The target is a cupin type-1 domain-containing protein from Blastopirellula marina.

Target sequence: MDIVNLNDAPPFTTKDGSEIRELLAHRNSCIEKQSLAEARLPPGTSTTAHYHPKTEEIYYITHGQGRMQIGDELKDVVVGDSIAIPPGQVHQITNTGSETLRLLCCCAPAYEHDDTILVEPEEG

Starting nanobody, numbered sequentially rather than by an antibody scheme: QVQLQESGGGLVQAGGSLRLSCAASGNISVSNNMGWYRQAPGKEREFVAAIYGDGATHYADSVKGRFTISRDNAKNTVYLQMNSLKPEDTAVYYCASLFYNYWGQGTQVTVSS

Structure prediction before any mutation:
Amino acid sequence: MDIVNLNDAPPFTTKDGSEIRELLAHRNSCIEKQSLAEARLPPGTSTTAHYHPKTEEIYYITHGQGRMQIGDELKDVVVGDSIAIPPGQVHQITNTGSETLRLLCCCAPAYEHDDTILVEPEEG
Amino acid sequence: QVQLQESGGGLVQAGGSLRLSCAASGNISVSNNMGWYRQAPGKEREFVAAIYGDGATHYADSVKGRFTISRDNAKNTVYLQMNSLKPEDTAVYYCASLFYNYWGQGTQVTVSS
């Protein structure tokens, strides 16, 4: 039985600037078609705008509050909100609260580092 | 090159006011998510204020009611109006494009008691 406790997962900073704890993925469990991680953002910080060509994501807010952007749509999000992010959609989340924003990231297909593309300004 | 250039910092007495400006050049538009941050000596950089693409604003509790973020899209400039300044507001203030994660060089604000 593959069980990972969040408090035992080592953190790392990913391309979008958030602190990630990988919970279940193919490298540490029998799960191959999807992945689960926790992301954390300090107060007032945001992920860099990015998209995933292949992967759809679900964010589930567990602590704090944020401001979610998908494409041109912006919305406040709070604990208990589930957010659907289709493949190819540019998205960004900002911590608008005074505590650490924490959320679960579900990815299908499973998260791959090279499937995260940062948005850059056009040549100046 | 993408550039964010802050100005308007300086020395001011407690209770005074300053207005900071952040001019964006090149391909950065201030109509996207923009923010102000500050860093006091020996401390971590902290959030001050943000203005989002839809015009919504957000403030740190420590500055709420005293500071106002705004922007002028025609001038591609973001502002931070700082009123009722306190010595605790002394810091280097940074403008940021949150959408692209680009930062200015900072402007010093010093509030004397």

All structures and effects on binding described here come from computational prediction, and none has been measured.

The first trial makes Y100W in the binder's CDR3, where Tyr100 lies against the target's Val119, Glu120 and Pro121. The mutation is predicted to impair binding severely. The variant cannot be placed reliably on the target, so there are no new contacts to interpret, but the larger indole may not fit against this loop. The starting design remains the template, the best design so far and the one on which each trial builds.

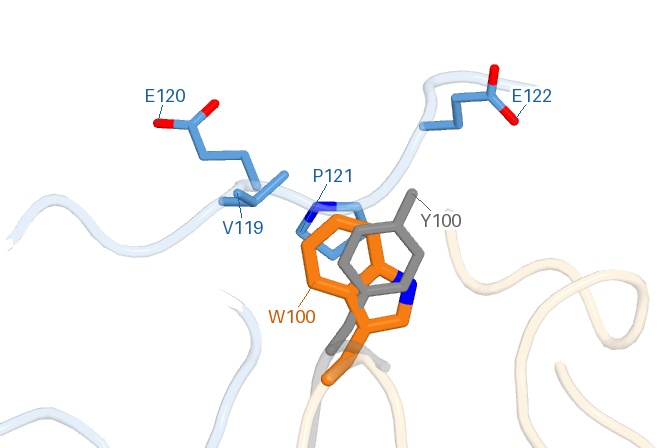
Y100W beside target residues Val119, Glu120, Pro121 and Glu122, with the old side chain gray, the new one orange and the target blue. Each close-up shows one of several predicted models, with close polar atoms joined by dashes; the description keeps to bonds found in a majority of the models.

Trial 2 pairs F99W with Y102L, both in CDR3. Phe99 shares a main-chain hydrogen bond with the target's Ala49 and packs against Ala49 and Gln69, while Tyr102 rests on the target's Pro121. Together the mutations are predicted to improve binding, and both enter the template. Trp99 keeps the old contacts and also reaches the target's Val90 and Gln92, whereas Leu102 only grazes Pro121. Elsewhere, the binder's Tyr52 picks up target Leu74. The broader ring at 99 plausibly supplies the gain by covering more surface, though neither mutation is tested alone.

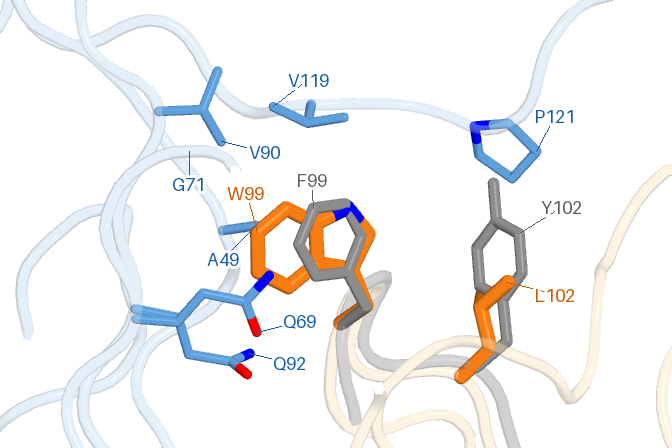
F99W and Y102L with target residues Ala49, Gln69, Val90, Gln92 and Pro121.

Trial 3 makes Y52R in CDR2, where the tyrosine sits against the target's strand residues Arg67, Leu74 and Thr94. This is predicted to impair binding sharply, and no dependable complex emerges. Arginine gives up the aromatic face and brings a positive charge near Arg67, either of which could be costly.

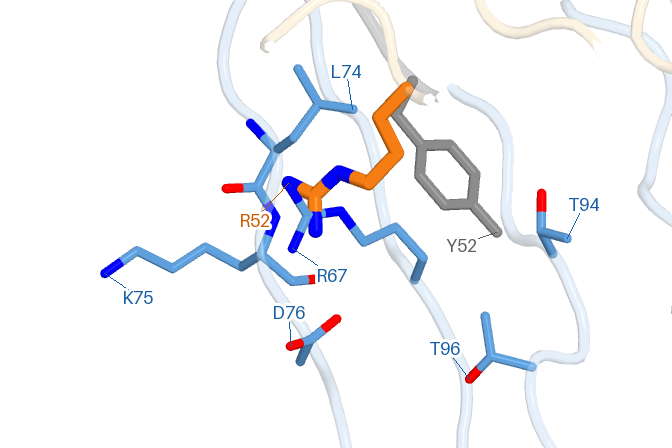
Y52R laid onto the template's pose, near target residues Arg67, Leu74, Thr94 and Thr96.

In trial 4, Y52V replaces the same ring, and N101I replaces a CDR3 asparagine that touches the target's Thr48. The pair is predicted to impair binding greatly, leaving the binder's position uncertain. Valine is probably too short to span the patch that tyrosine covers, although Ile101 may share the blame.

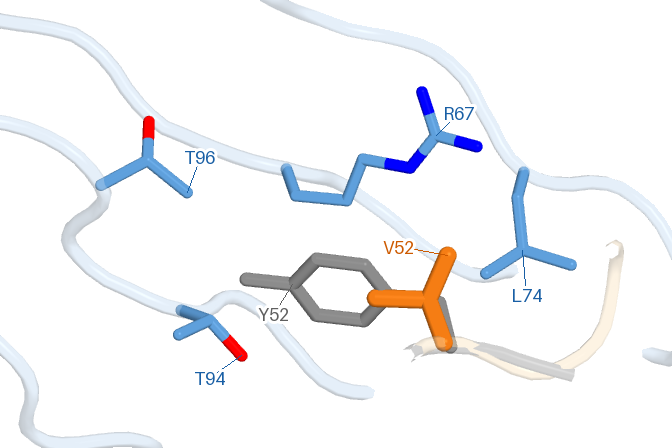
Y52V superimposed on the template's pose, with target residues Arg67, Leu74, Thr94 and Thr96.

Trial 5 combines Y52W with D54T. Both original residues contact the target's Arg67 and Leu74, and Asp54 forms a salt bridge with the arginine. These mutations are predicted to impair binding heavily, with no trustworthy model of the complex. Threonine cannot supply the bridge's negative charge, so the result does not tell us whether tryptophan alone would be tolerated.

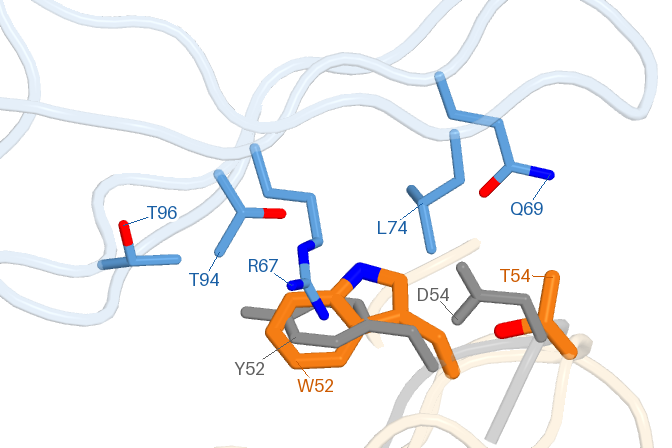
Y52W and D54T with target residues Arg67, Gln69, Leu74, Thr94 and Thr96.

Trial 6 makes L98Q in CDR3, where Leu98 hydrogen-bonds through its backbone to the target's Gln92. The change is predicted to impair binding substantially, and the variant finds no convincing placement. Glutamine could make the same backbone bond, so that contact does not explain the loss.

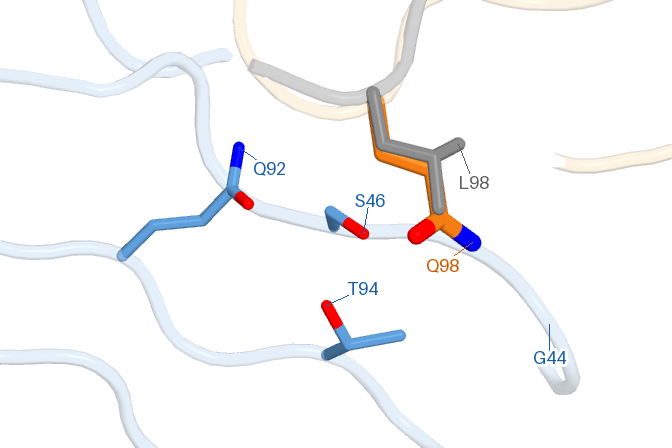
L98Q near target residues Gly44, Ser46, Gln92 and Thr94.

Trial 7 introduces Y52E and Y100R, replacing the tyrosine on the target's Arg67, Leu74 and Thr94 and the one on its Val119 to Pro121 stretch. The combination is predicted to impair binding severely. No reliable interface is modelled. Each new residue has an opposite charge nearby on the target, Arg67 or Glu120, but any attraction apparently fails to make up for the lost ring packing.

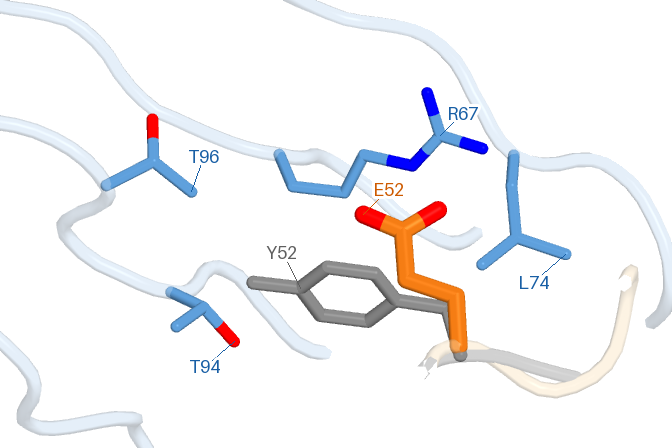
Y52E laid onto the template's pose, with target residues Arg67, Leu74, Thr94 and Thr96.

Trial 8 joins I28P in CDR1 to Y100I. Ile28 and Tyr100 both lean on the target's Pro121, and the tyrosine also covers Val119 and Glu120. The two changes are predicted to impair binding markedly, and the binding mode is unresolved. Proline may distort CDR1, and branched isoleucine may be a poor substitute for a flat ring, but their effects cannot be separated.

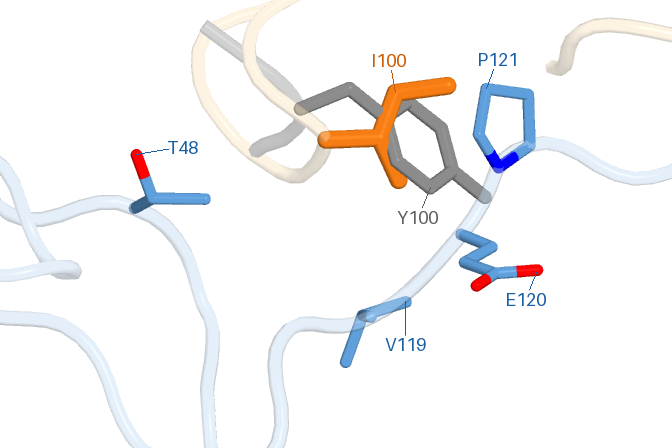
Y100I with target residues Thr48, Val119, Glu120 and Pro121.

In trial 9, Y100T changes the tyrosine on that same target loop, while L102F changes the leucine that just brushes Pro121. This is predicted to impair binding greatly, without a credible bound arrangement. A ring at 102 does not rescue this variant, perhaps because threonine leaves too much of the loop uncovered.

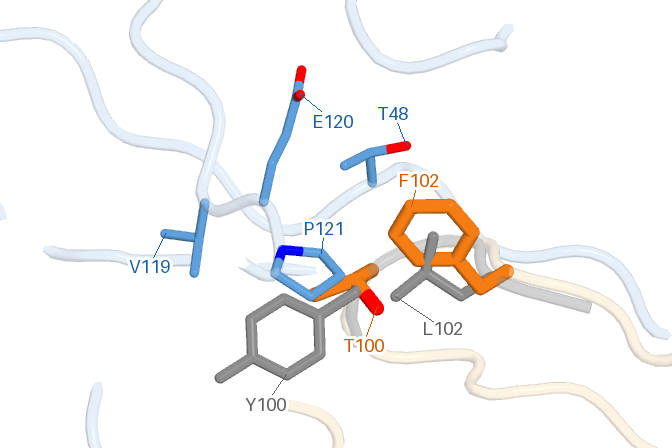
Y100T and L102F beside target residues Thr48, Val119, Glu120 and Pro121.

Trial 10 makes D54S and Y100H, altering the salt-bridge partner of the target's Arg67 and the ring on its Val119 to Pro121 stretch. The pair is predicted to impair binding strongly, and the contacts cannot be read with confidence. Serine removes the charge and histidine offers a smaller, more polar ring, so both sites may suffer.

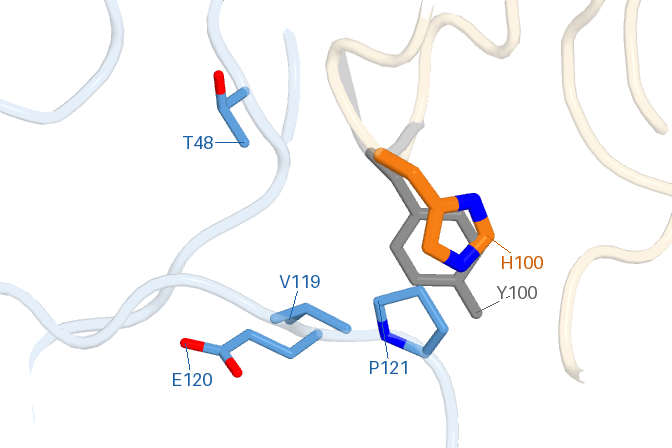
Y100H superimposed on the template's pose, with target residues Thr48, Val119, Glu120 and Pro121.

Trial 11 makes D54N alone, at the aspartate that pairs with the target's Arg67 and touches Leu74. It is predicted to impair binding severely, and no well-defined complex results. Asparagine is nearly the same size and shape as aspartate but neutral, which makes this the cleanest suggestion that the charge at 54 matters. Losing it could also account for the earlier variants carrying threonine or serine here.

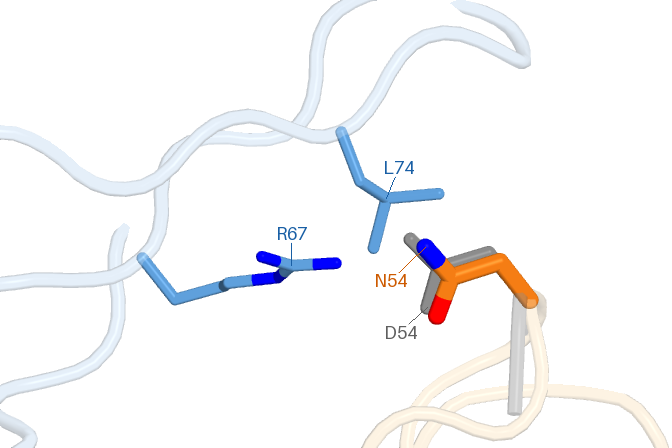
D54N laid onto the template's pose, beside target residues Arg67 and Leu74.

Trial 12 makes Y52F, removing the hydroxyl from the ring that lies on the target's Arg67, Leu74 and Thr94. This mutation is predicted to improve binding, and Phe52 joins Trp99 and Leu102 in the template. The phenyl ring retains those contacts and adds the target's Thr96. The hydroxyl seems dispensable, and without it the ring may settle better among the leucine, the threonine methyl groups and the aliphatic part of the arginine.

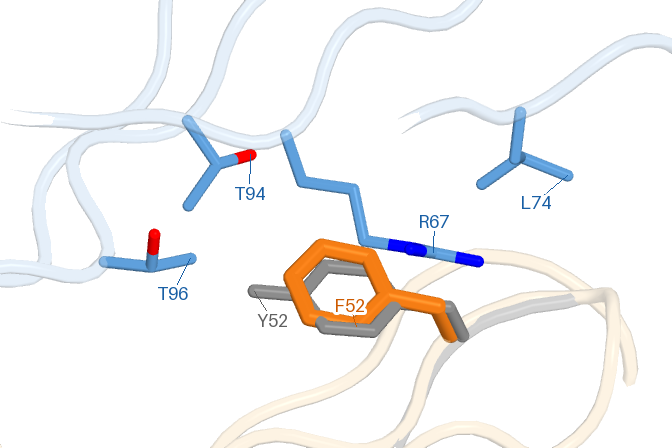
Y52F with target residues Arg67, Leu74, Thr94 and Thr96.

Trial 13 combines W99L and N101L. Trp99 covers the target's Ala49, Gln69, Val90 and Gln92, and Asn101 touches its Thr48. The mutations are predicted to impair binding by a wide margin. Leu99 keeps the backbone bond and packing with Ala49 but loses the rest, while Leu101 spreads across the target's Ser46, Thr47 and Thr48. The likeliest reading is that extra contact at 101 cannot replace the indole's reach, although Leu101 could carry a cost of its own.

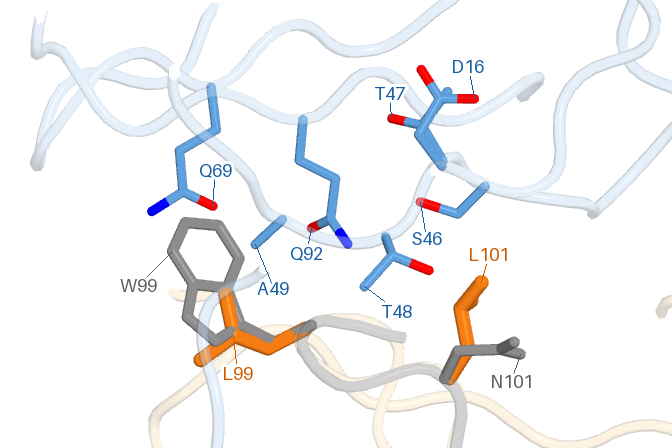
W99L and N101L with target residues Ser46, Thr47, Thr48, Ala49, Gln69 and Gln92.

Trial 14 makes Y100V and N101A, at the neighbors that contact the target's Val119 to Pro121 stretch and Thr48, respectively. These changes are predicted to impair binding sharply, and the binder has no reliable placement. Both side chains shrink, which probably removes packing from CDR3.

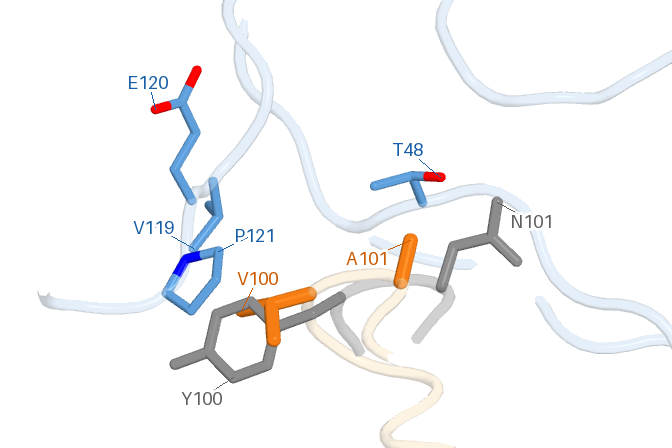
Y100V and N101A near target residues Thr48, Val119, Glu120 and Pro121.

Trial 15 makes A56T in CDR2, where Ala56 has only glancing contact with the target's Arg67. The mutation is predicted to impair binding, though less drastically than the preceding losses, and alanine stays. Thr56 both packs against Arg67 and hydrogen-bonds to it, so the contacts alone do not explain the result. Possibly the larger side chain constrains an arginine already engaged by the binder's Phe52 and Asp54.

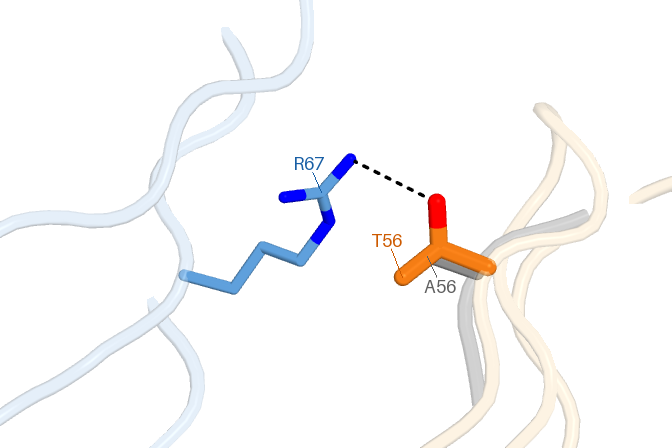
A56T beside target residue Arg67.

Trial 16 pairs F52L with L98I. Phe52 lies across the target's Arg67, Leu74, Thr94 and Thr96, and the Leu98 backbone bonds to its Gln92. Together they are predicted to impair binding heavily, yielding no dependable structure. Hydrophobicity without a ring may be insufficient at 52, or the branching of isoleucine close to the backbone may disturb CDR3.

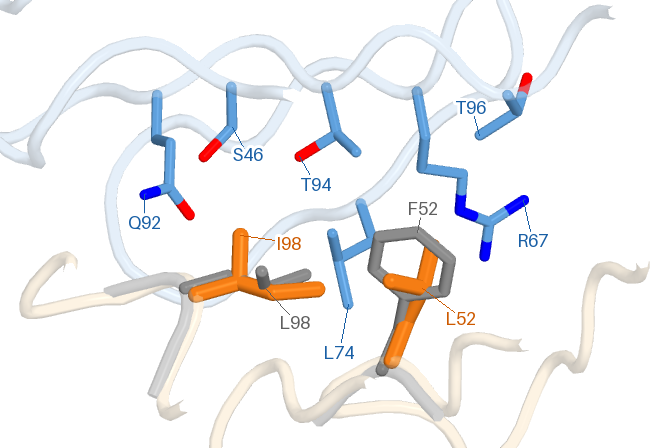
F52L and L98I with target residues Ser46, Arg67, Leu74, Gln92, Thr94 and Thr96.

Trial 17 makes L98R, again at the leucine whose backbone bonds to the target's Gln92. The change is predicted to improve binding and is carried into the template. Arg98 preserves that bond and adds one from its side chain to the backbone of the target's Gly44. The binder's Asn33 exchanges its hydrogen bond to target Gln69 for bonds to Ser46 and Thr94, and the binder's Tyr37 stops packing against Gly44 while still hydrogen-bonding to it. Arginine's length may let it reach a carbonyl that glutamine cannot, though the rearrangement around Asn33 could also contribute.

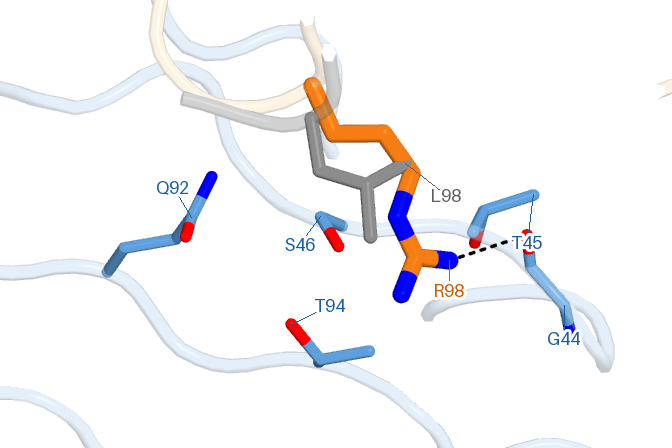
L98R with target residues Gly44, Thr45, Ser46, Gln92 and Thr94.

The best design overall carries Y52F, L98R, F99W and Y102L, which together are predicted to improve binding greatly over the start, with a confidently modelled interface.

Final sequence: QVQLQESGGGLVQAGGSLRLSCAASGNISVSNNMGWYRQAPGKEREFVAAIFGDGATHYADSVKGRFTISRDNAKNTVYLQMNSLKPEDTAVYYCASRWYNLWGQGTQVTVSS

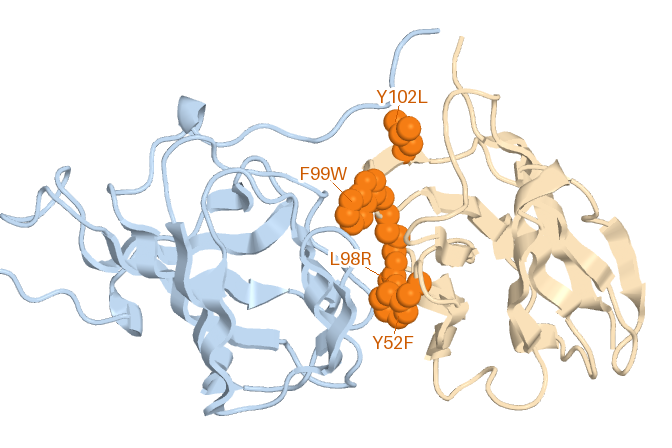
The final complex, with the target pale blue, the binder pale orange and the side chains that differ from the start as orange spheres.

Against this target, the predictions favor aromatic side chains of a particular size at binder positions 52, 99 and 100. Phenylalanine does best at 52, on the target's Arg67, Leu74, Thr94 and Thr96. Tryptophan appears to suit 99, where it extends from target Ala49 to Gln69, Val90 and Gln92. Tyrosine is preferred at 100, against target Val119 to Pro121: every variant replacing it fares far worse, although only tryptophan is tested alone.

Around these rings, the models favor a negatively charged aspartate at 54 for the target's Arg67, a small alanine at 56, and a long hydrogen-bond donor, arginine, at 98 for the target's Gly44. The binder's Asn27, Ile28, Asn33, Tyr37, Phe47, His58 and Asn101 provide supporting contacts whose individual importance is untested, while 102 seems not to need a ring. The predictions argue against neutralizing 54, removing the rings at 52, 99 or 100, enlarging 100 to tryptophan, or putting glutamine at 98. They also warn against treating every added contact as a gain, since Thr56 makes a new hydrogen bond and is still predicted to impair binding.